The target is a STAS-like domain-containing protein from Alphaproteobacteria, possibly a single domain of it.

Target sequence: MNTVVFSIAKDFSPHPGPRYAKQGANSGESLRQHLMKILRDHPTKLLIDLDGTKGIGSSFLDEAFGGLVRSEHMSKNDLLNCFEFRSTLDPSYIVEIIDSINRAEPAATH

Starting nanobody, numbered sequentially along the chain: QVQLVETGGGLVQPGGSLRLSCTASGFTIEGFMMTWYRQAPGKQRELVAVISGSGQPGNYTDSVRGRFTISRDNTKNMVYLQMNSLKPEDTAVYYCNVLFGDSWGQGTQVTVSS

A model of the two together, with the target as the first chain:
């Protein structure tokens, strides 16, 4: 499976926005939905490049990437097969993504 | 079962060097992003370095950039961390893992004497 670079700044927006699309443009929810469409339409491994934005909020990252577990029901193994991450200018974004994925739970039944 | 064995730690003086090794078993590391973490006593675990599935170094924390180098040998199923110009602040137990992995080894102790 070929790895394709997806730059958040270039291929989505240099101005990542809020958590949910209802709250405003360029949301973490919108990014998640966009990534899922790419993976469905063309099975590939995506290298997510986080460099070059004007800043990325924790809630955006949590929805975009933690939401892969919560809302899209991807396992950690699925994530390993589908994604890699690069953030050379601010390595803390990688830590935030890892933390968001690790604390995310698939939808629970009660 | 996924297992990770870290080796190469020890006691060194400030300015010294160590090379850590990570041997993976129970899965093949080729194509997967691999990480090194460290945890000092009384501190939260912190990411040290990541290396892409293709073997390109992805990221280092600011505190180690220019001093540490992550590398891999897929034929041996191993990951390495070359640590140069060691400082007392680098004292920690070092762990490797696959990205998002939840099976941890015992780690290897690195102690930089003050």
């Amino acid at each position: 499976m070929n790895t394709v670079v997806f730059s958040i700044a270039k291929d989505f927006s240099p101005h990542p926005g809020p958590r949910y699309a209802k709250q405003g443009a360029n949301s973490g929810e919108s990014l998640r939905q966009h990534l899922m469409k790419i993976l469905r339409d063309h099975p590939t491994k995506l290298l997510i490049d986080l460099d070059g934005t004007k800043g990325i909020g924790s809630s955006f990252l949590d929805e975009a990437f933690g939401g892969l577990v919560r809302s899209e029901h991807m396992s950690k193994n699925d994530l390993l097969n589908c994604f890699e991450f690069r953030s050379t200018l601010d390595p803390s974004y990688i830590v935030e993504i890892i933390d968001s994925i690790n604390r995310a739970e698939p939808a629970a039944t009660h | 079962q996924v297992q990770l064995v870290e080796t190469g730690g020890g006691l060194v003086q400030p300015g010294g060097s160590l090379r850590l090794s990570c041997t993976a078993s129970g899965f093949t590391i080729e194509g997967f992003m691999m990480t090194w973490y460290r945890q000092a006593p009384g501190k939260q675990r912190e990411l040290v370095a990541v290396i892409s599935g293709s073997g390109q170094p992805g990221n280092y924390t600011d505190s180690v950039r220019g001093r540490f180098t992550i590398s891999r040998d897929n034929t041996k199923n191993m990951v390495y961390l070359q640590m140069n110009s060691l400082k007392p602040e680098d004292t920690a137990v070092y762990y490797c893992n696959v990205l998002f992995g939840d099976s941890w080894g015992q780690g290897t102790q690195v102690t930089v004497s003050s």

All structures and binding effects here are computed rather than measured, and may be mistaken.

## Trial 1

The starting nanobody, the first template, receives p.Gly58Trp + p.Leu99Met + p.Phe100Tyr. Gly58 in CDR2 grazes target Thr88. In CDR3, Leu99 rests on target Phe85 and Ile98, while Phe100 contacts both of these plus Leu79, Leu80 and Ile101.

Predicted affinity falls, and no reliable pose emerges. A tyrosine hydroxyl may be costly in so hydrophobic a patch, but any of the edits could be responsible.

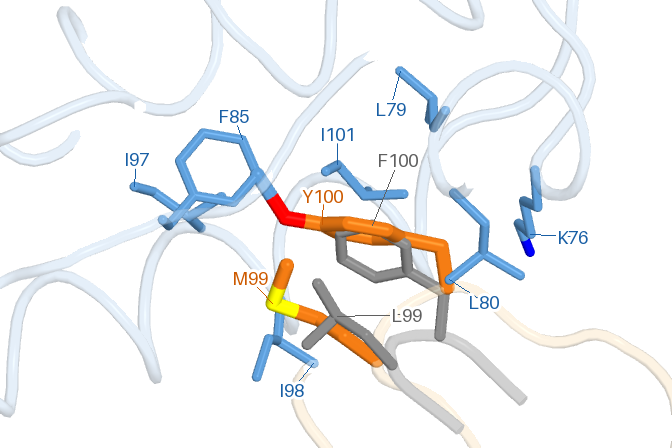
Binder p.Phe100Tyr + p.Leu99Met near target Leu80, Phe85 and Ile98, with old side chains gray, new ones orange and target residues blue. In every panel, a dashed line is a polar contact in that particular model; a bond that most other predictions lack is treated as absent in the text.

## Trial 2

In p.Ser52Lys + p.Leu99Phe, a CDR2 serine that brushes target Glu84 changes along with the leucine against target Phe85 and Ile98.

The variant is far less likely to bind, by the model, and cannot be placed confidently. Lysine could in principle pair with the glutamate, but both replacements add bulk that may not fit.

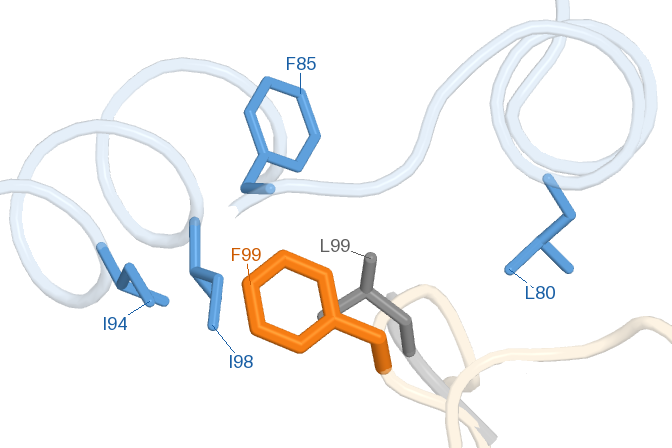
Binder p.Leu99Phe, laid onto the template's pose, beside target Phe85 and Ile98.

## Trial 3

Next comes p.Gly53Arg + p.Phe100Val. The backbone of Gly53 in CDR2 hydrogen-bonds to target Glu84, and Phe100 spans the hydrophobic patch.

The modelled interface deteriorates sharply, leaving no trustworthy pose. Valine probably covers too little of the patch, although arginine might also crowd CDR2.

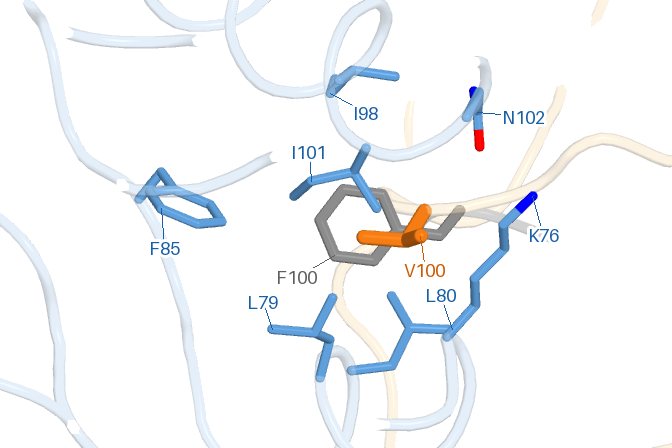
Binder p.Phe100Val among target Leu79, Leu80, Phe85, Ile98 and Ile101.

## Trial 4

The pair p.Phe32Trp + p.Gly53Ala alters a CDR1 ring lying on target Leu80 and the glycine bonded to target Glu84.

Predicted affinity falls steeply, and the binder's placement becomes uncertain. Tryptophan may be too large here, but the two effects cannot be separated.

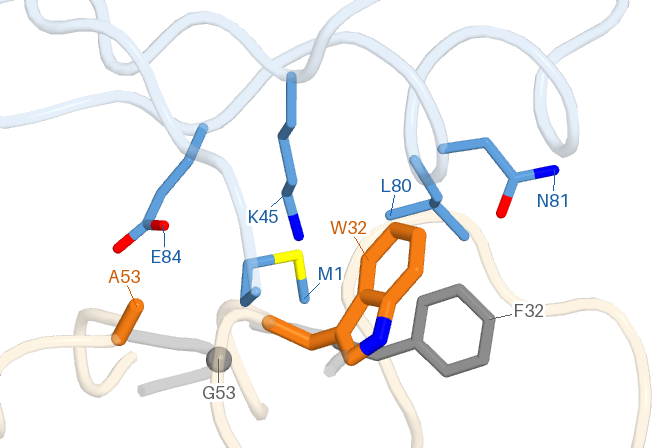
Binder p.Phe32Trp + p.Gly53Ala near target Leu80, Asn81 and Glu84.

## Trial 5

The single edit p.Pro57Asp replaces a CDR2 proline that has no persistent contact with the target.

Predicted affinity rises greatly, and this variant becomes the template. Asp57 forms a salt bridge with Arg86 on a target strand, while binder Asn59 stops packing against target Thr88. The new charge pair probably explains the gain, as it puts an idle position to work.

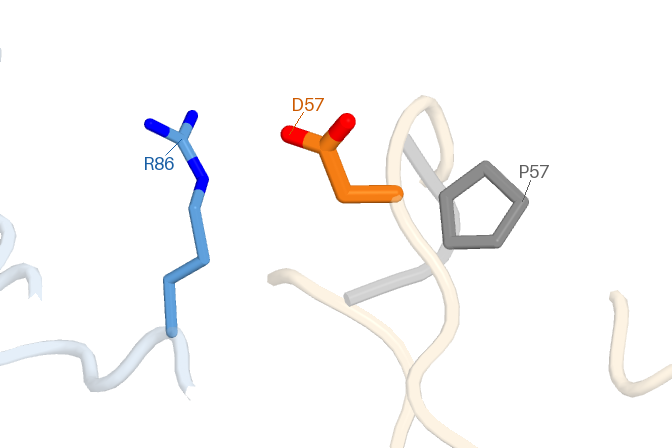
Binder p.Pro57Asp with target Arg86.

## Trial 6

Here p.Leu99Phe is tested alone, replacing the leucine that meets target Phe85 and Ile98.

The modelled interface deteriorates badly, with no dependable pose. Hydrophobicity is apparently not enough: a rigid ring probably fits poorly where an aliphatic chain sat. This edit could also account for trial 2.

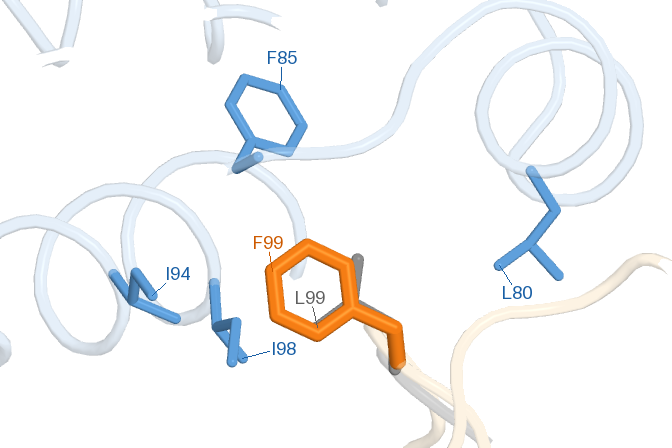
Binder p.Leu99Phe facing target Phe85, Ile94 and Ile98.

## Trial 7

With p.Phe32Leu, the binder gives up a ring that, in this template, touches target Leu80 and Asn81.

Predicted affinity is essentially unchanged, and the template stays. Leu32 keeps the contact with Leu80 but not Asn81, suggesting that covering Leu80 does not require an aromatic side chain.

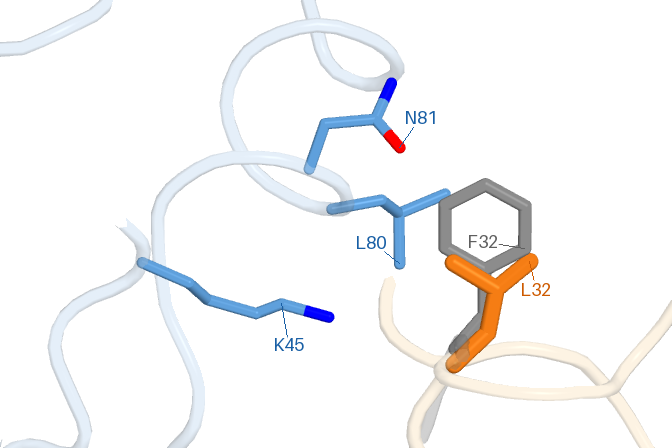
Binder p.Phe32Leu beside target Leu80 and Asn81.

## Trial 8

The edits are p.Gly31Ala + p.Asn59Arg. The backbone of Gly31 in CDR1 hydrogen-bonds to target Lys45. Asn59 in CDR2 bonds to the backbone of target Ser87 and Thr88 and leans on Ile94.

By the model, binding becomes much less likely, and the pose is unresolved. A long arginine may fail to reproduce the short amide's bonds, and it brings positive charge near target Arg86. Alanine's share remains unknown.

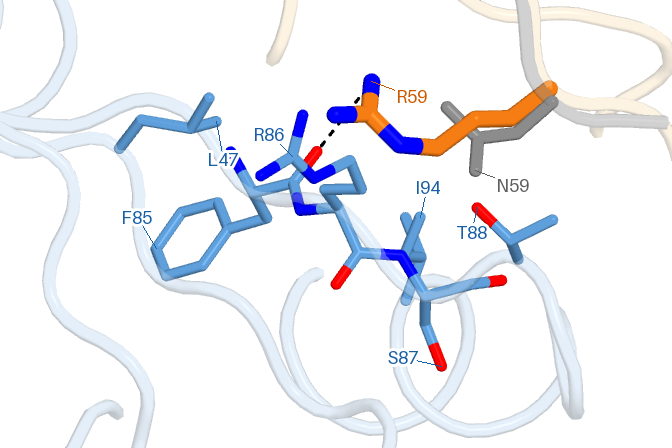
Binder p.Asn59Arg near target Arg86, Ser87, Thr88 and Ile94.

## Trial 9

In p.Ser52Asn + p.Val98Phe, the serine skimming target Glu84 and a CDR3 valine resting on target Leu80 both grow.

Predicted affinity falls. Asn52 still only skims Glu84, Phe98 still rests on Leu80, and binder Asn59 loses its bond to the backbone of target Thr88. The added bulk finds no new partners and may shift the binder slightly.

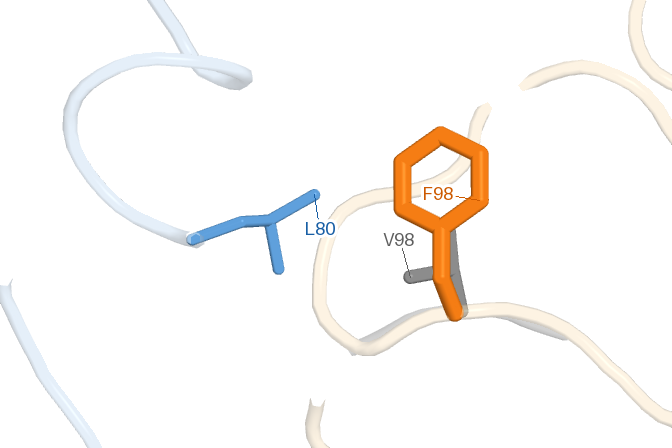
Binder p.Val98Phe against target Leu80.

## Trial 10

The edit p.Gly31His adds a side chain where the binder's backbone bonds to target Lys45.

The modelled interface holds about level, so the template is retained. His31 makes the same bond, which plausibly depends little on the side chain. This tolerance points toward Arg59 as the likelier problem in trial 8.

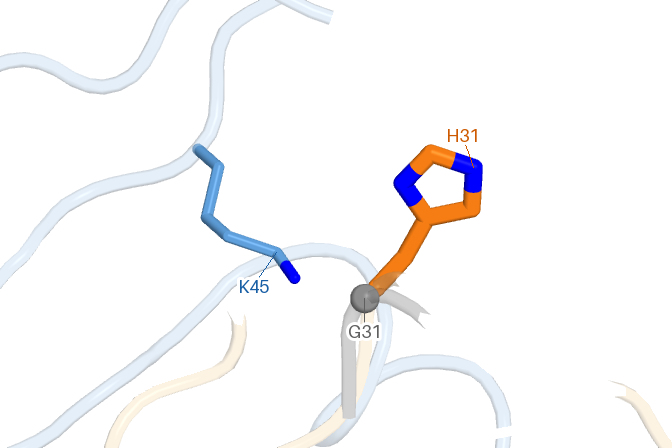
Binder p.Gly31His with target Lys45.

## Trial 11

The combination p.Gly31Pro + p.Ser52Thr revisits the glycine bonded to target Lys45 and the serine at the edge of target Glu84.

This design is more likely to bind, by the model, and becomes the template. Pro31 preserves the backbone bond, and Thr52 now packs against Glu84. Proline may stiffen CDR1 and threonine's methyl may fill a small gap, though neither is tested alone.

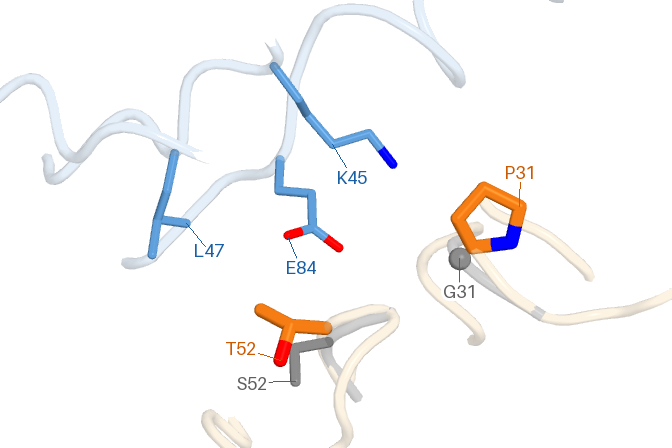
Binder p.Gly31Pro + p.Ser52Thr near target Lys45, Leu47 and Glu84.

## Trial 12

The template receives p.Phe32Ser + p.Gly58Arg + p.Phe100Ile. Phe32 covers target Leu80, Gly58 lightly touches target Thr88, and Phe100 contacts target Lys76, Leu79, Leu80, Ile98 and Ile101.

Predicted affinity falls a long way, and no convincing pose remains. Losing both rings probably strips too much cover from the target's helices, though Arg58 may contribute.

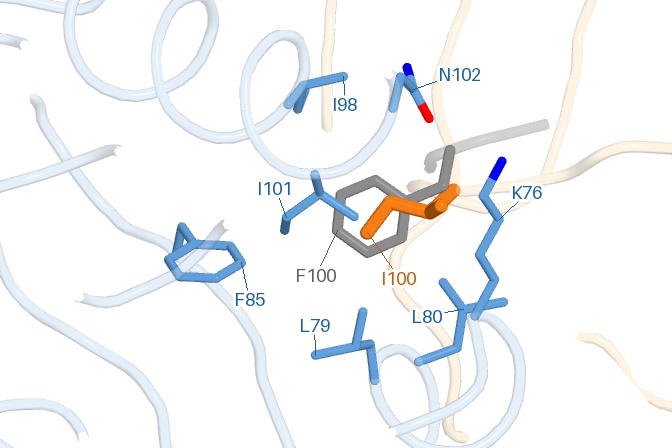
Binder p.Phe100Ile among target Lys76, Leu79, Leu80, Ile98 and Ile101.

## Trial 13

In p.Met33Arg + p.Phe100Val, the CDR1 methionine lying along target Glu84 and Phe85 changes together with the ring in the hydrophobic patch.

The model finds binding far less likely and settles on no firm pose. Val100 recurs from trial 3, strengthening the suspicion that the ring matters, but a charge beside target Phe85 could also be costly.

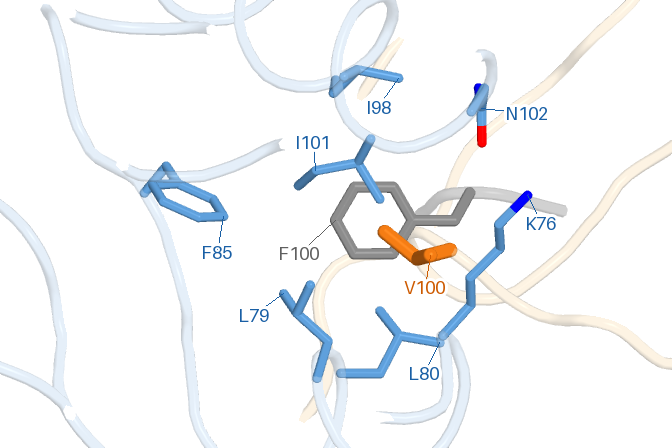
Binder p.Phe100Val facing target Leu79, Leu80, Phe85 and Ile101.

## Trial 14

The pair p.Met33Gln + p.Gly53Ser changes the methionine on target Glu84 and Phe85 and the glycine whose backbone bonds to that glutamate.

The modelled interface improves, and both edits enter the template. Gln33 retains the packing and hydrogen-bonds to the backbone of Phe85, while Ser53 adds a side-chain bond to Glu84. Binder Phe100 regains target Phe85, although binder Thr52 and Val98 lose their packing on Glu84 and Leu80, respectively. Neutral hydrogen-bonding groups appear to suit this strand. The fit of serine also suggests that Trp32 was the greater burden in trial 4.

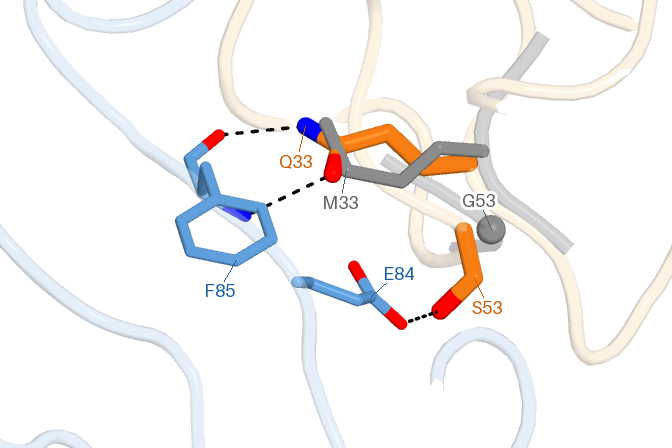
Binder p.Met33Gln + p.Gly53Ser along target Glu84 and Phe85.

## Trial 15

The edits p.Phe32Tyr + p.Gly58Lys + p.Leu99Ile affect the ring on target Leu80, the glycine grazing target Thr88, and the leucine against target Phe85 and Ile98.

Predicted affinity rises, and the set is carried forward. Tyr32 stays on Leu80, Lys58 has no lasting target contact, and Ile99 keeps only Ile98. Binder Val98 returns to target Leu80, while binder Asn59 gains packing on target Arg86 and Ser87 but loses its bond to Thr88. The binder may sit slightly better, but these contacts do not clearly explain the gain.

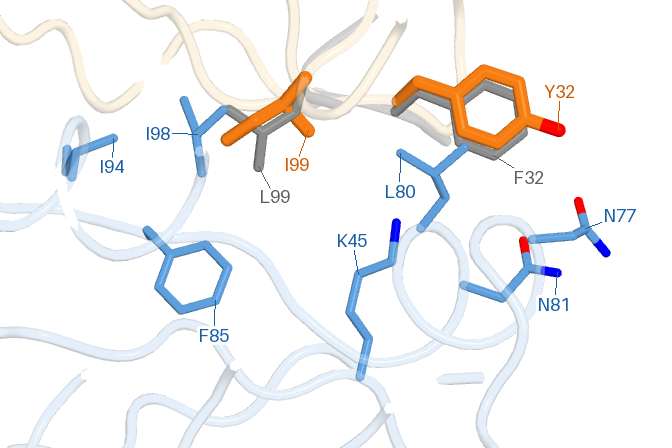
Binder p.Leu99Ile + p.Phe32Tyr near target Leu80, Phe85 and Ile98.

## Trial 16

In p.Ser53Asn + p.Asp57Val, the residues replaced are the serine hydrogen-bonded to target Glu84 and the aspartate paired with target Arg86.

The modelled interface deteriorates, and the template stands. Asn53 keeps the backbone bond but its side chain merely packs on Glu84, and Val57 touches Arg86 without a salt bridge. Smaller shifts at binder Gln33, Thr52 and Asn59 go both ways. The lost polar interactions probably explain the decline, consistent with trial 5.

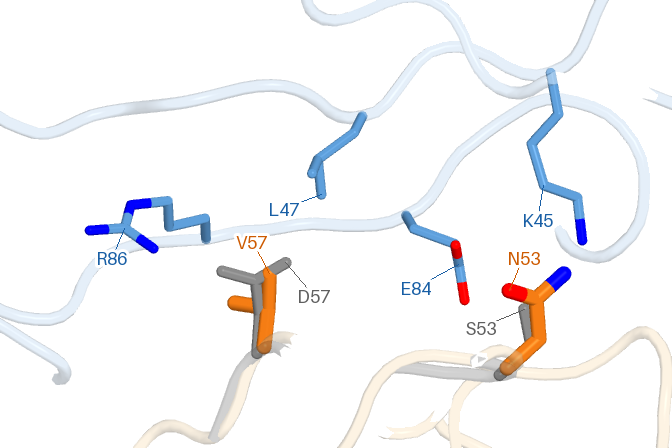
Binder p.Ser53Asn + p.Asp57Val near target Glu84 and Arg86.

## What the predictions favor

The best design comes from trial 15, with a confidently modelled interface and predicted affinity far above the start.

Final sequence: QVQLVETGGGLVQPGGSLRLSCTASGFTIEPYQMTWYRQAPGKQRELVAVITSSGQDKNYTDSVRGRFTISRDNTKNMVYLQMNSLKPEDTAVYYCNVIFGDSWGQGTQVTVSS

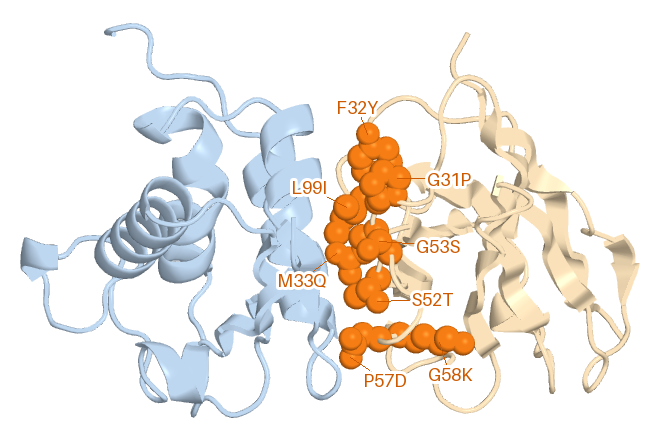
The final complex, with the target pale blue, the binder pale orange and side chains differing from the start shown as orange spheres.

Along the target's strand, the predictions favor matched polar groups, above all binder Asp57 opposite Arg86, the only gain traced to a single edit. Binder Ser53 and Gln33, favored as a pair, bond to target Glu84 and the Phe85 backbone. Binder Asn59 and framework Arg65 hold the backbone of target Ser87 and Thr88, respectively, and the backbone at binder position 31 meets target Lys45.

Against the helices, the predictions favor hydrophobic side chains of the right shape: phenylalanine at binder position 100, leucine or isoleucine at 99, valine at 98, and leucine, phenylalanine or tyrosine at 32. Framework Leu47 of the binder covers target Val95, and binder Asp102 pairs with target Lys76.

The clearest thing to avoid is phenylalanine at binder position 99. Replacing Phe100 or Asn59, removing the charge at 57, and placing arginine at 33 or 53 also accompany lower predicted affinity, though only in combination with other edits.